# Fitting a minibinder to a CHC2-type zinc finger protein

A surface that mixes greasy and charged groups poses an awkward problem: a binder has to cover the nonpolar parts without stranding polar groups away from water. This site, on a CHC2-type zinc finger domain-containing protein from Alphaproteobacteria, offered methionine, phenylalanine and proline beside aspartate, histidine and lysine.

Target sequence: MPRFDRSFLDEMLNRASILDVVGRRVTWDKRKSNVARGDMWACCPFHNETTPSFHADDGKGTYHCFGCGVHGNALDFVMAIDNVPFPEAVERLAQDVGMALPERDPDSEAKDDRSQTHDRRIGSGQCRFRASLAQC

Starting 94-residue minibinder: SKPPLYITIFKDDGEIIVNIYMFFDEDESEEEIKEKVEKIKEILRKRGKKPIKVAERKGAVFIPFVYGDNKEEVDKALKALEENGFLVEVYDFS

Computed backbone of the complex, before any changes:
Amino acid sequence: MPRFDRSFLDEMLNRASILDVVGRRVTWDKRKSNVARGDMWACCPFHNETTPSFHADDGKGTYHCFGCGVHGNALDFVMAIDNVPFPEAVERLAQDVGMALPERDPDSEAKDDRSQTHDRRIGSGQCRFRASLAQC
Amino acid sequence: SKPPLYITIFKDDGEIIVNIYMFFDEDESEEEIKEKVEKIKEILRKRGKKPIKVAERKGAVFIPFVYGDNKEEVDKALKALEENGFLVEVYDFS
Repeated sequence: MPRFDRSFLDEMLNRASILDVVGRRVTWDKRKSNVARGDMWACCPFHNETTPSFHADDGKGTYHCFGCGVHGNALDFVMAIDNVPFPEAVERLAQDVGMALPERDPDSEAKDDRSQTHDRRIGSGQCRFRASLAQC
Repeated sequence: SKPPLYITIFKDDGEIIVNIYMFFDEDESEEEIKEKVEKIKEILRKRGKKPIKVAERKGAVFIPFVYGDNKEEVDKALKALEENGFLVEVYDFS
């Protein structure tokens, strides 16, 4: 059983505004940005530049730096900007959007229903979910 | 007790983006970390992929890749990482 099921992650990402999450760490370029369309530009927080090449897309819930190539969603951004593993990034983002973390069920891990649905094992996580992050 | 590679996967504009995050203790030597990074890069290079960047930060290494539109190649790459002894946790949003 994955620690975070797909529906929990999808709801968390749906509640999170990529523009709010990213906007706490960058200064949006007002000339290049379009607030009405949710297309915001900034100088990238992951590499040194003076031309805003870092784009956040509210509709997709993703960011992409055309200068250094970093590309991800809100979870990826938290992992990259705070340098934390995925479980910690989920905890931080869940707190930001007012969601309680699901309790980890020991019986679900013992049952390991994820072998048929999500993953193969080499002593690693049994979780497979869609996510994206980038860092440079 | 070794932390896994955290791997996120998503699709944007017809391309599959794979982000690999490796975390390590401060006690791990620079040489050991470098060997792991080079092994990851070599495994993926055999599939014709080079990382966009390799960034080293305190306690972590981030290795992003673009895989085009071929999900089967991503799945083969993940299997190759596991076959080469890496513990992986995959979060596939593609």

All structures and outcomes here were computed, and none was confirmed by experiment.

The starting binder laid its first two strands across the target, from K60 and H71 past D76 and M79 to P85 and F86, while its C-terminal tail reached the target's L9 and L13. Each mutant was built on the best design so far, the baseline, and compared with it. Mutations always refer to the binder.

## 1. K53M/D92P/F93E

By the model's reckoning, this mutant was a weaker binder than the baseline. The binder's F93 had rested on target L9 and L13, whereas glutamate lay by target P2. P92 met target R6, and M53 found target V70, F129 and A134. A carboxylate is a poor partner for leucines, but the binder docked differently altogether, so no single mutation could be blamed.

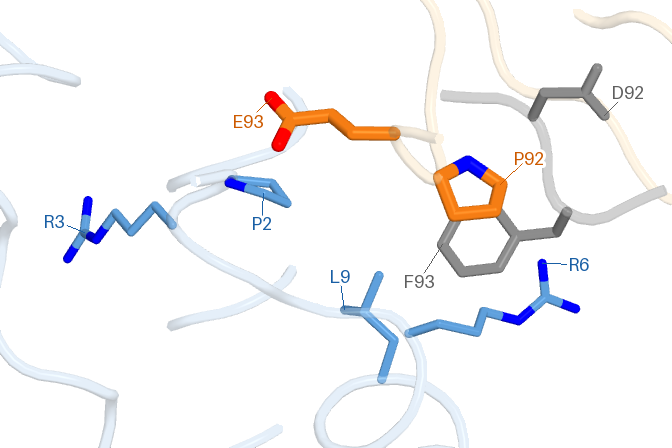
F93E and D92P near target P2, R3, R6 and L9, with the old binder overlaid on the new pose, old side chains gray, new ones orange and target residues blue. Only one of the repeated predictions is pictured each time, with dashes for its possible hydrogen bonds; the text counts only contacts that most of the models share.

## 2. D12N/Y21H/V88Y

This mutant was likely a poorer binder than the baseline. In the first strand, N12 kept the hydrogen bond to target H71 but, lacking a charge, lost the salt bridge to target K60. In the second, H21 still bonded to target D76 and touched M79, while Y88 newly reached target R130. The lost charge pair and the smaller ring at 21 were both plausible costs.

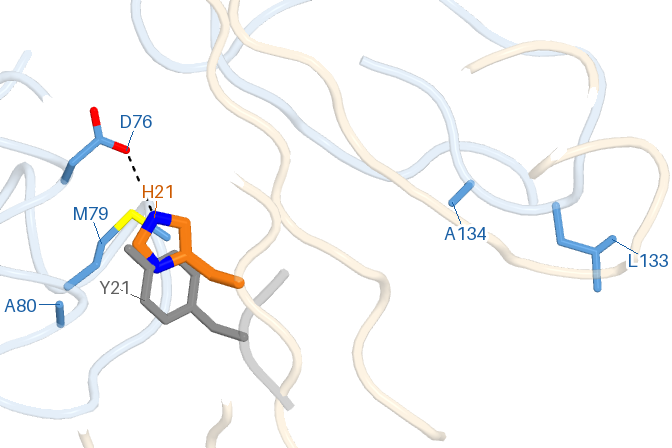
Y21H beside target D76, M79 and A80.

## 3. I52Q/K58P/A60M

My read on this mutant was a probable gain in affinity, and it became the baseline. The longer M60 settled against target N83, which alanine had only grazed. Q52 drew away from target G69, and loop residue P58 lost the backbone hydrogen bond that lysine had made to target N83. As the binder shifted, its Y21 also came to lean on target D76. Better filling or a stiffer loop may have helped, though the three mutations were never separated.

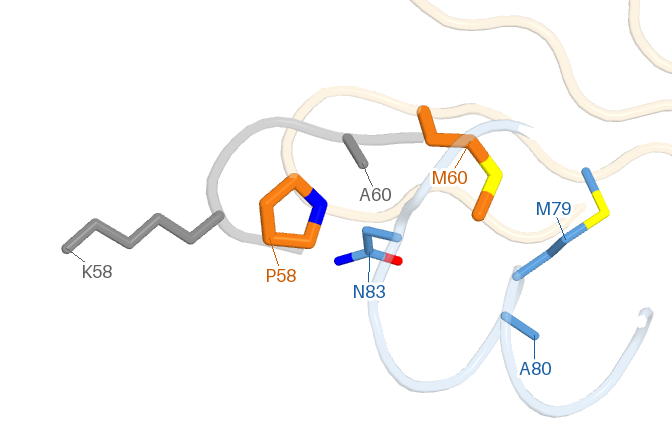
A60M and K58P near target M79, A80 and N83.

## 4. K2M/Y6W/D13Q

Put simply, this mutant was predicted to hold the target about as tightly as before, and it was not kept. W6, in the first strand, still covered target P85, F86 and P87 but no longer M79. Q13 gave up a salt bridge to target K60, and binder position 2 stayed clear of the interface. That bridge seemed dispensable, unless another mutation offset its loss.

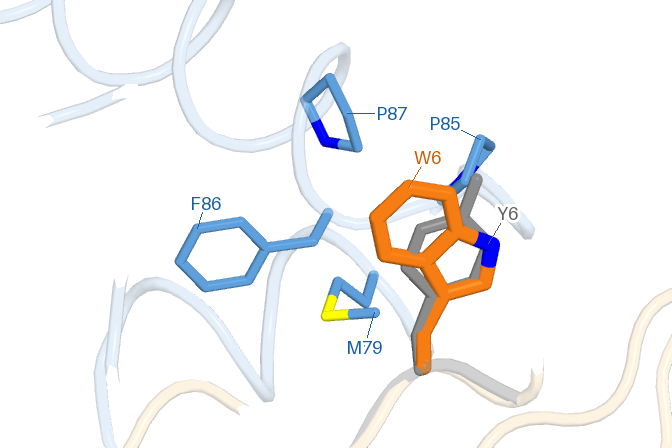
Y6W against target M79, P85, F86 and P87, with the old binder overlaid on the new pose.

## 5. T8M/V88D/E89M

The model made this mutant a weaker binder than the baseline. The binder's T8 had hydrogen-bonded to target D76 while touching F86. Methionine spread onto target L75 and M79 as well, but could not supply that bond. D88 and M89 had little to do with the target. Extra nonpolar contact may have been poor payment for covering a carboxylate without a donor.

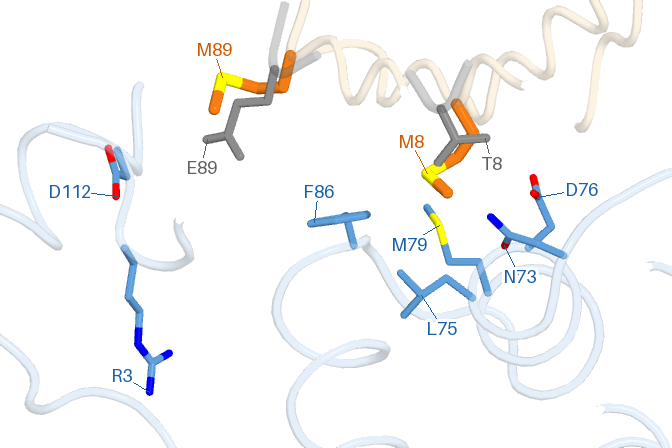
T8M and E89M with target R3, L75, D76, M79, F86 and D112.

## 6. D13Q/Y21W/Y91M

This mutant was likely a far poorer binder than the baseline. W21 kept a hydrogen bond to target D76 and extended to A80. M91, in the last strand, stayed on target F86 but exchanged P2 for L9. Q13 again lacked the bridge to target K60, a loss tolerated in mutant 4. Suspicion therefore fell on the bulkier ring at 21 or the missing ring at 91, although the contacts did not explain so large a drop.

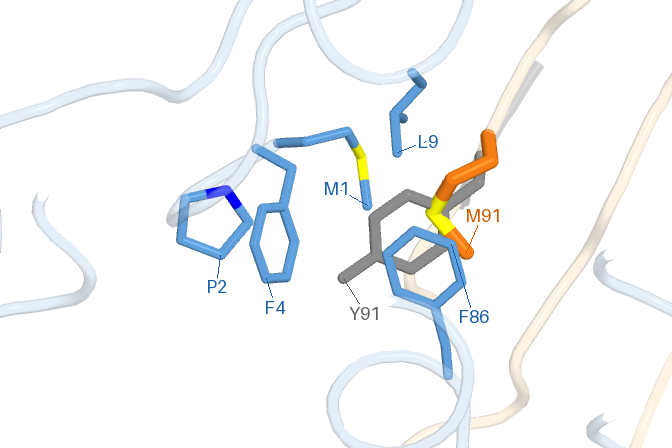
Y91M near target P2, F4, L9 and F86.

## 7. K2R/Y21A/K36Y

I read this mutant as a probable loss in affinity. Alanine at 21 removed both the hydrogen bond to target D76 and the ring lying over D76 and M79. The binder moved, its Y6 leaving target M79 and its M60 sliding from target N83 to A80. Since binder positions 2 and 36 were off the interface before and after, the missing tyrosine was the likeliest cause.

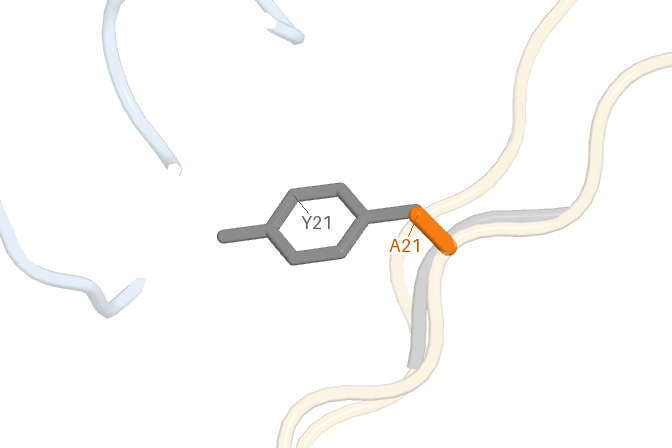
Y21A with the old binder overlaid on the new pose and no target residue close enough to draw.

## 8. S1K/I17Y/L87P

In short, this mutant was expected to grip the target less tightly. Y17 lay against target H71 just as isoleucine had, and neither K1 nor P87 engaged the target persistently. The contacts offered no clear explanation, though proline might have strained the binder's loop before its last strand.

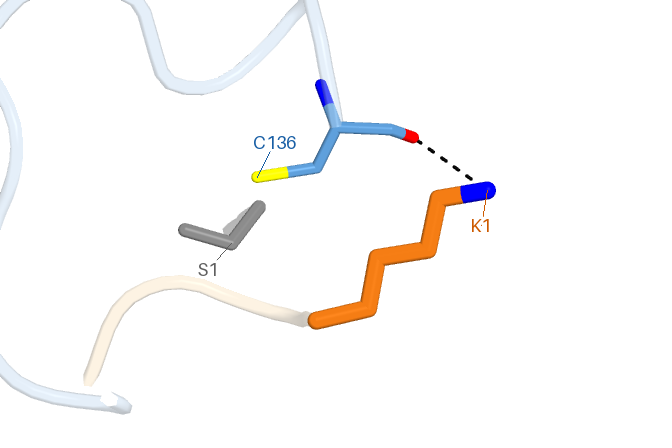
S1K near target C136, with the old binder overlaid on the new pose.

## 9. F10N/F23M/K36H

By the model's estimate, this mutant bound about as well as the baseline, which was retained. The binder's F10 had covered target T62, H71 and G72; asparagine instead hydrogen-bonded to target N73 and D76. M23 only skimmed target N83, V84 and P85, where phenylalanine had sat firmly, and H36 remained remote. New polar bonds may have balanced the lost aromatic surface.

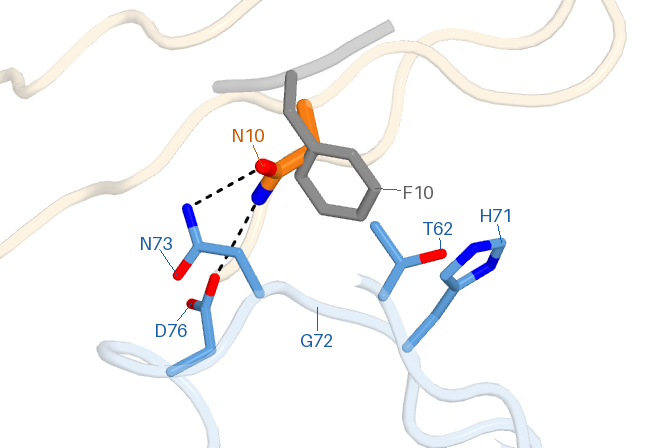
F10N among target T62, H71, G72, N73 and D76.

## 10. R57M/V90M/F93H

This mutant was likely a much poorer binder than the baseline. In the baseline, the binder's F93 nestled among target L9, L13 and F86, its backbone bonded to R6. The smaller, more polar histidine merely brushed L13. In the third strand, M57 left target F46 for A80 and N83, while M90 made no lasting contact. Losing the tail's hydrophobic hold was a reasonable explanation, but the arginine could also have mattered.

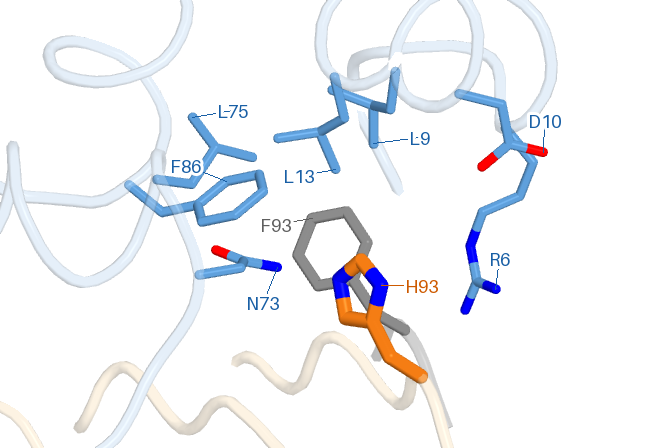
F93H near target R6, L9, L13 and F86.

## 11. V88G/F93Y

My reading here was a probable large loss in affinity. Y93 retained only target L13, and the backbone bonds from binder positions 92 and 93 to target R6 disappeared. Position 88 did not touch the target, but glycine is a poor strand former and may have loosened the segment leading to the tail. The added hydroxyl may also have been unwelcome among leucines.

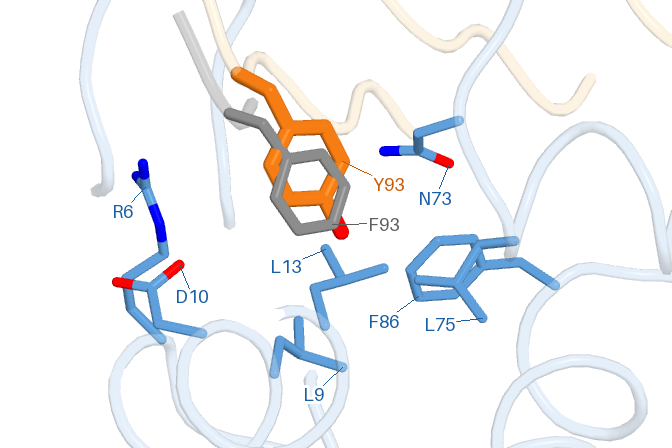
F93Y near target R6, L9, L13 and F86.

## 12. L87H/V90Y

Put simply, this mutant was predicted to stick about as well as before, and the baseline stood. Neither binder position held on to the target before or after mutation, which fitted the unchanged outcome despite some movement of the binder.

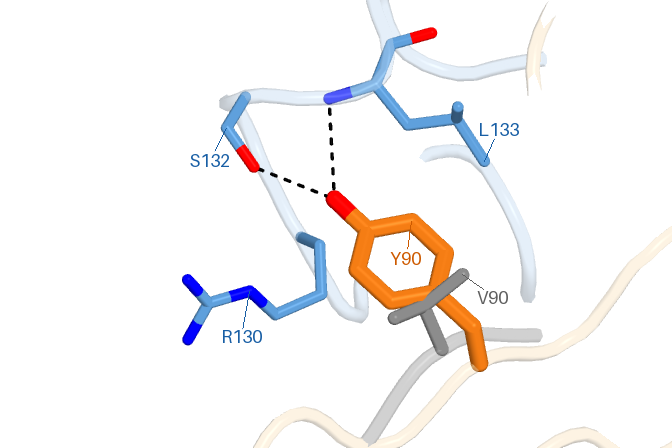
V90Y near target R130, S132 and L133.

## 13. K2N/T8H/R57I

The model judged this mutant a far weaker binder than the baseline. H8 kept the hydrogen bond to target D76 but lost F86, I57 lost target F46, and N2 stayed away. The binder's Y6 also slipped off target M79 and P87, and its M60 off N83. With methionine at 8 also in a weaker mutant, that position may need a small side chain as well as a donor, though R57I confounded the comparison.

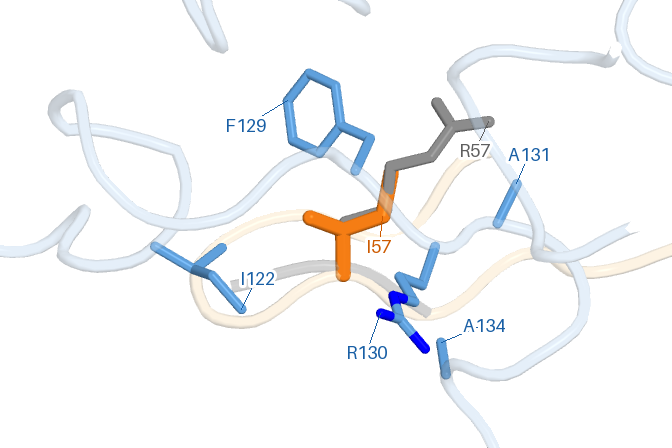
R57I near target I122, F129, R130, A131 and A134, with the old binder overlaid on the new pose.

## 14. N19T/R57W

This mutant was likely a poorer binder than the baseline. In the second strand, N19 had bonded to both target D76 and the backbone of H71; the shorter threonine hardly reached either. W57 kept target F46 and added N83. The lost hydrogen bonds were the more visible cost, although the arginine's charge went too.

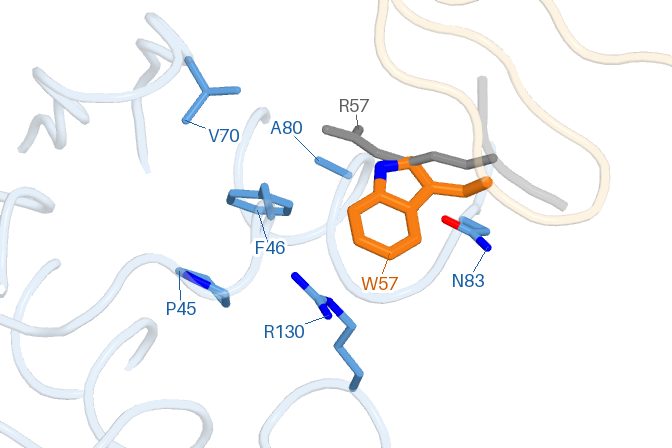
R57W near target F46, V70, A80 and N83.

## 15. K36Q/R57Q/F93I

I took this mutant to be a probable steep loss in affinity. I93 touched target L13 but lost L9, F86 and the backbone bond to R6. Q57 only grazed target F46 and A80, and Q36 was off the interface. Hydrophobicity alone seemed insufficient at 93, where a flat ring could span the patch, but R57 had again changed alongside it.

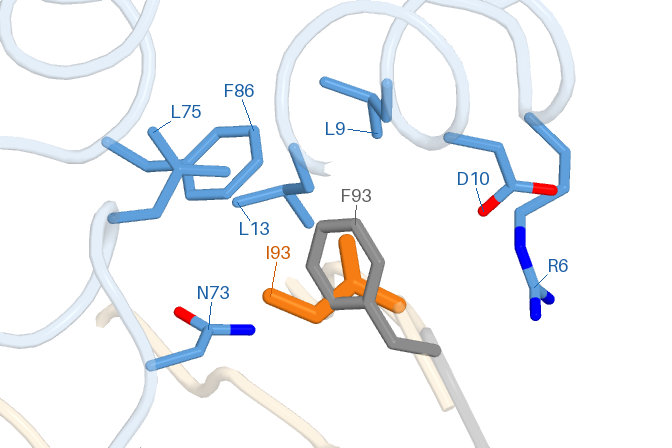
F93I near target R6, L9, L13 and F86.

## 16. Y21F/F93Y

Simply put, this mutant was expected to bind less tightly. F21 still covered target D76 and M79 and reached A80, but had no hydroxyl to bond to D76. This time Y93 kept the phenylalanine's contacts and added target L75. Tyrosine could therefore fit there in the model, which pointed toward the lost hydroxyl at 21 without clearing F93Y.

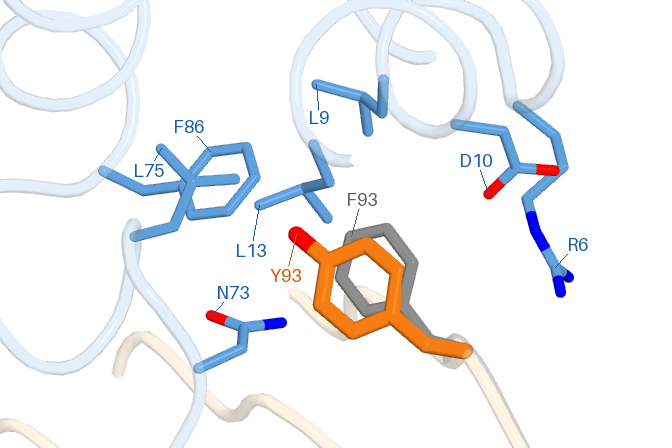
F93Y among target R6, L9, L13, L75 and F86, with the old binder overlaid on the new pose.

## 17. A55L/F62M

By the model's reckoning, this mutant was a stronger binder than the baseline, and it was kept. In the third strand, L55 reached target F46, which alanine had not. M62, like the phenylalanine before it, only brushed target V70. The binder shifted so that its R57 hydrogen-bonded to target N83 and the backbone of I81, while its M60 left N83. Leucine against an aromatic ring, with the arginine newly anchored, was a plausible source of the gain, though neither mutation was tested alone.

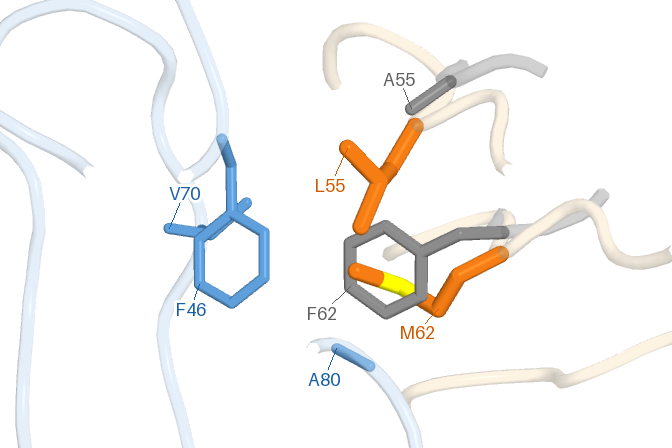
A55L and F62M near target F46, V70 and A80.

## What this target wants

The best design carried I52Q/A55L/K58P/A60M/F62M. It was predicted to bind far better than the starting design, with a confidently modelled interface.

Final sequence: SKPPLYITIFKDDGEIIVNIYMFFDEDESEEEIKEKVEKIKEILRKRGKKPQKVLERPGMVMIPFVYGDNKEEVDKALKALEENGFLVEVYDFS

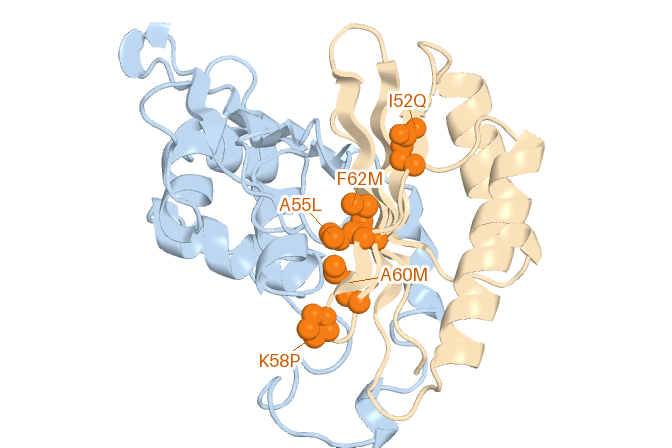
The final complex, with the target pale blue, the binder pale orange and side chains that differ from the start as orange spheres.

The predictions favored a set of hydrogen-bond donors around target D76: the binder's small T8, its N19 and its Y21, whose ring also covered target M79. Around this polar center they favored nonpolar cover, with binder F93 on target L9, L13 and F86, Y91 on F86, an aromatic residue at 6 over P85 to P87, and L55 on F46. At the edges, the best design used binder R57 to bond to target N83 and the backbone of A80 and I81, and binder D12 to pair with target K60.

Because mutations came in groups, these preferences remain inferences. Binder positions 10, 13, 23 and 90 appeared more forgiving, whereas every mutant that replaced T8, Y21, R57 or F93 was predicted to be weaker. The predictions argued against crowding target D76 or removing its partners, against polar or smaller residues at binder position 93, and more tentatively against proline at 87 or glycine at 88.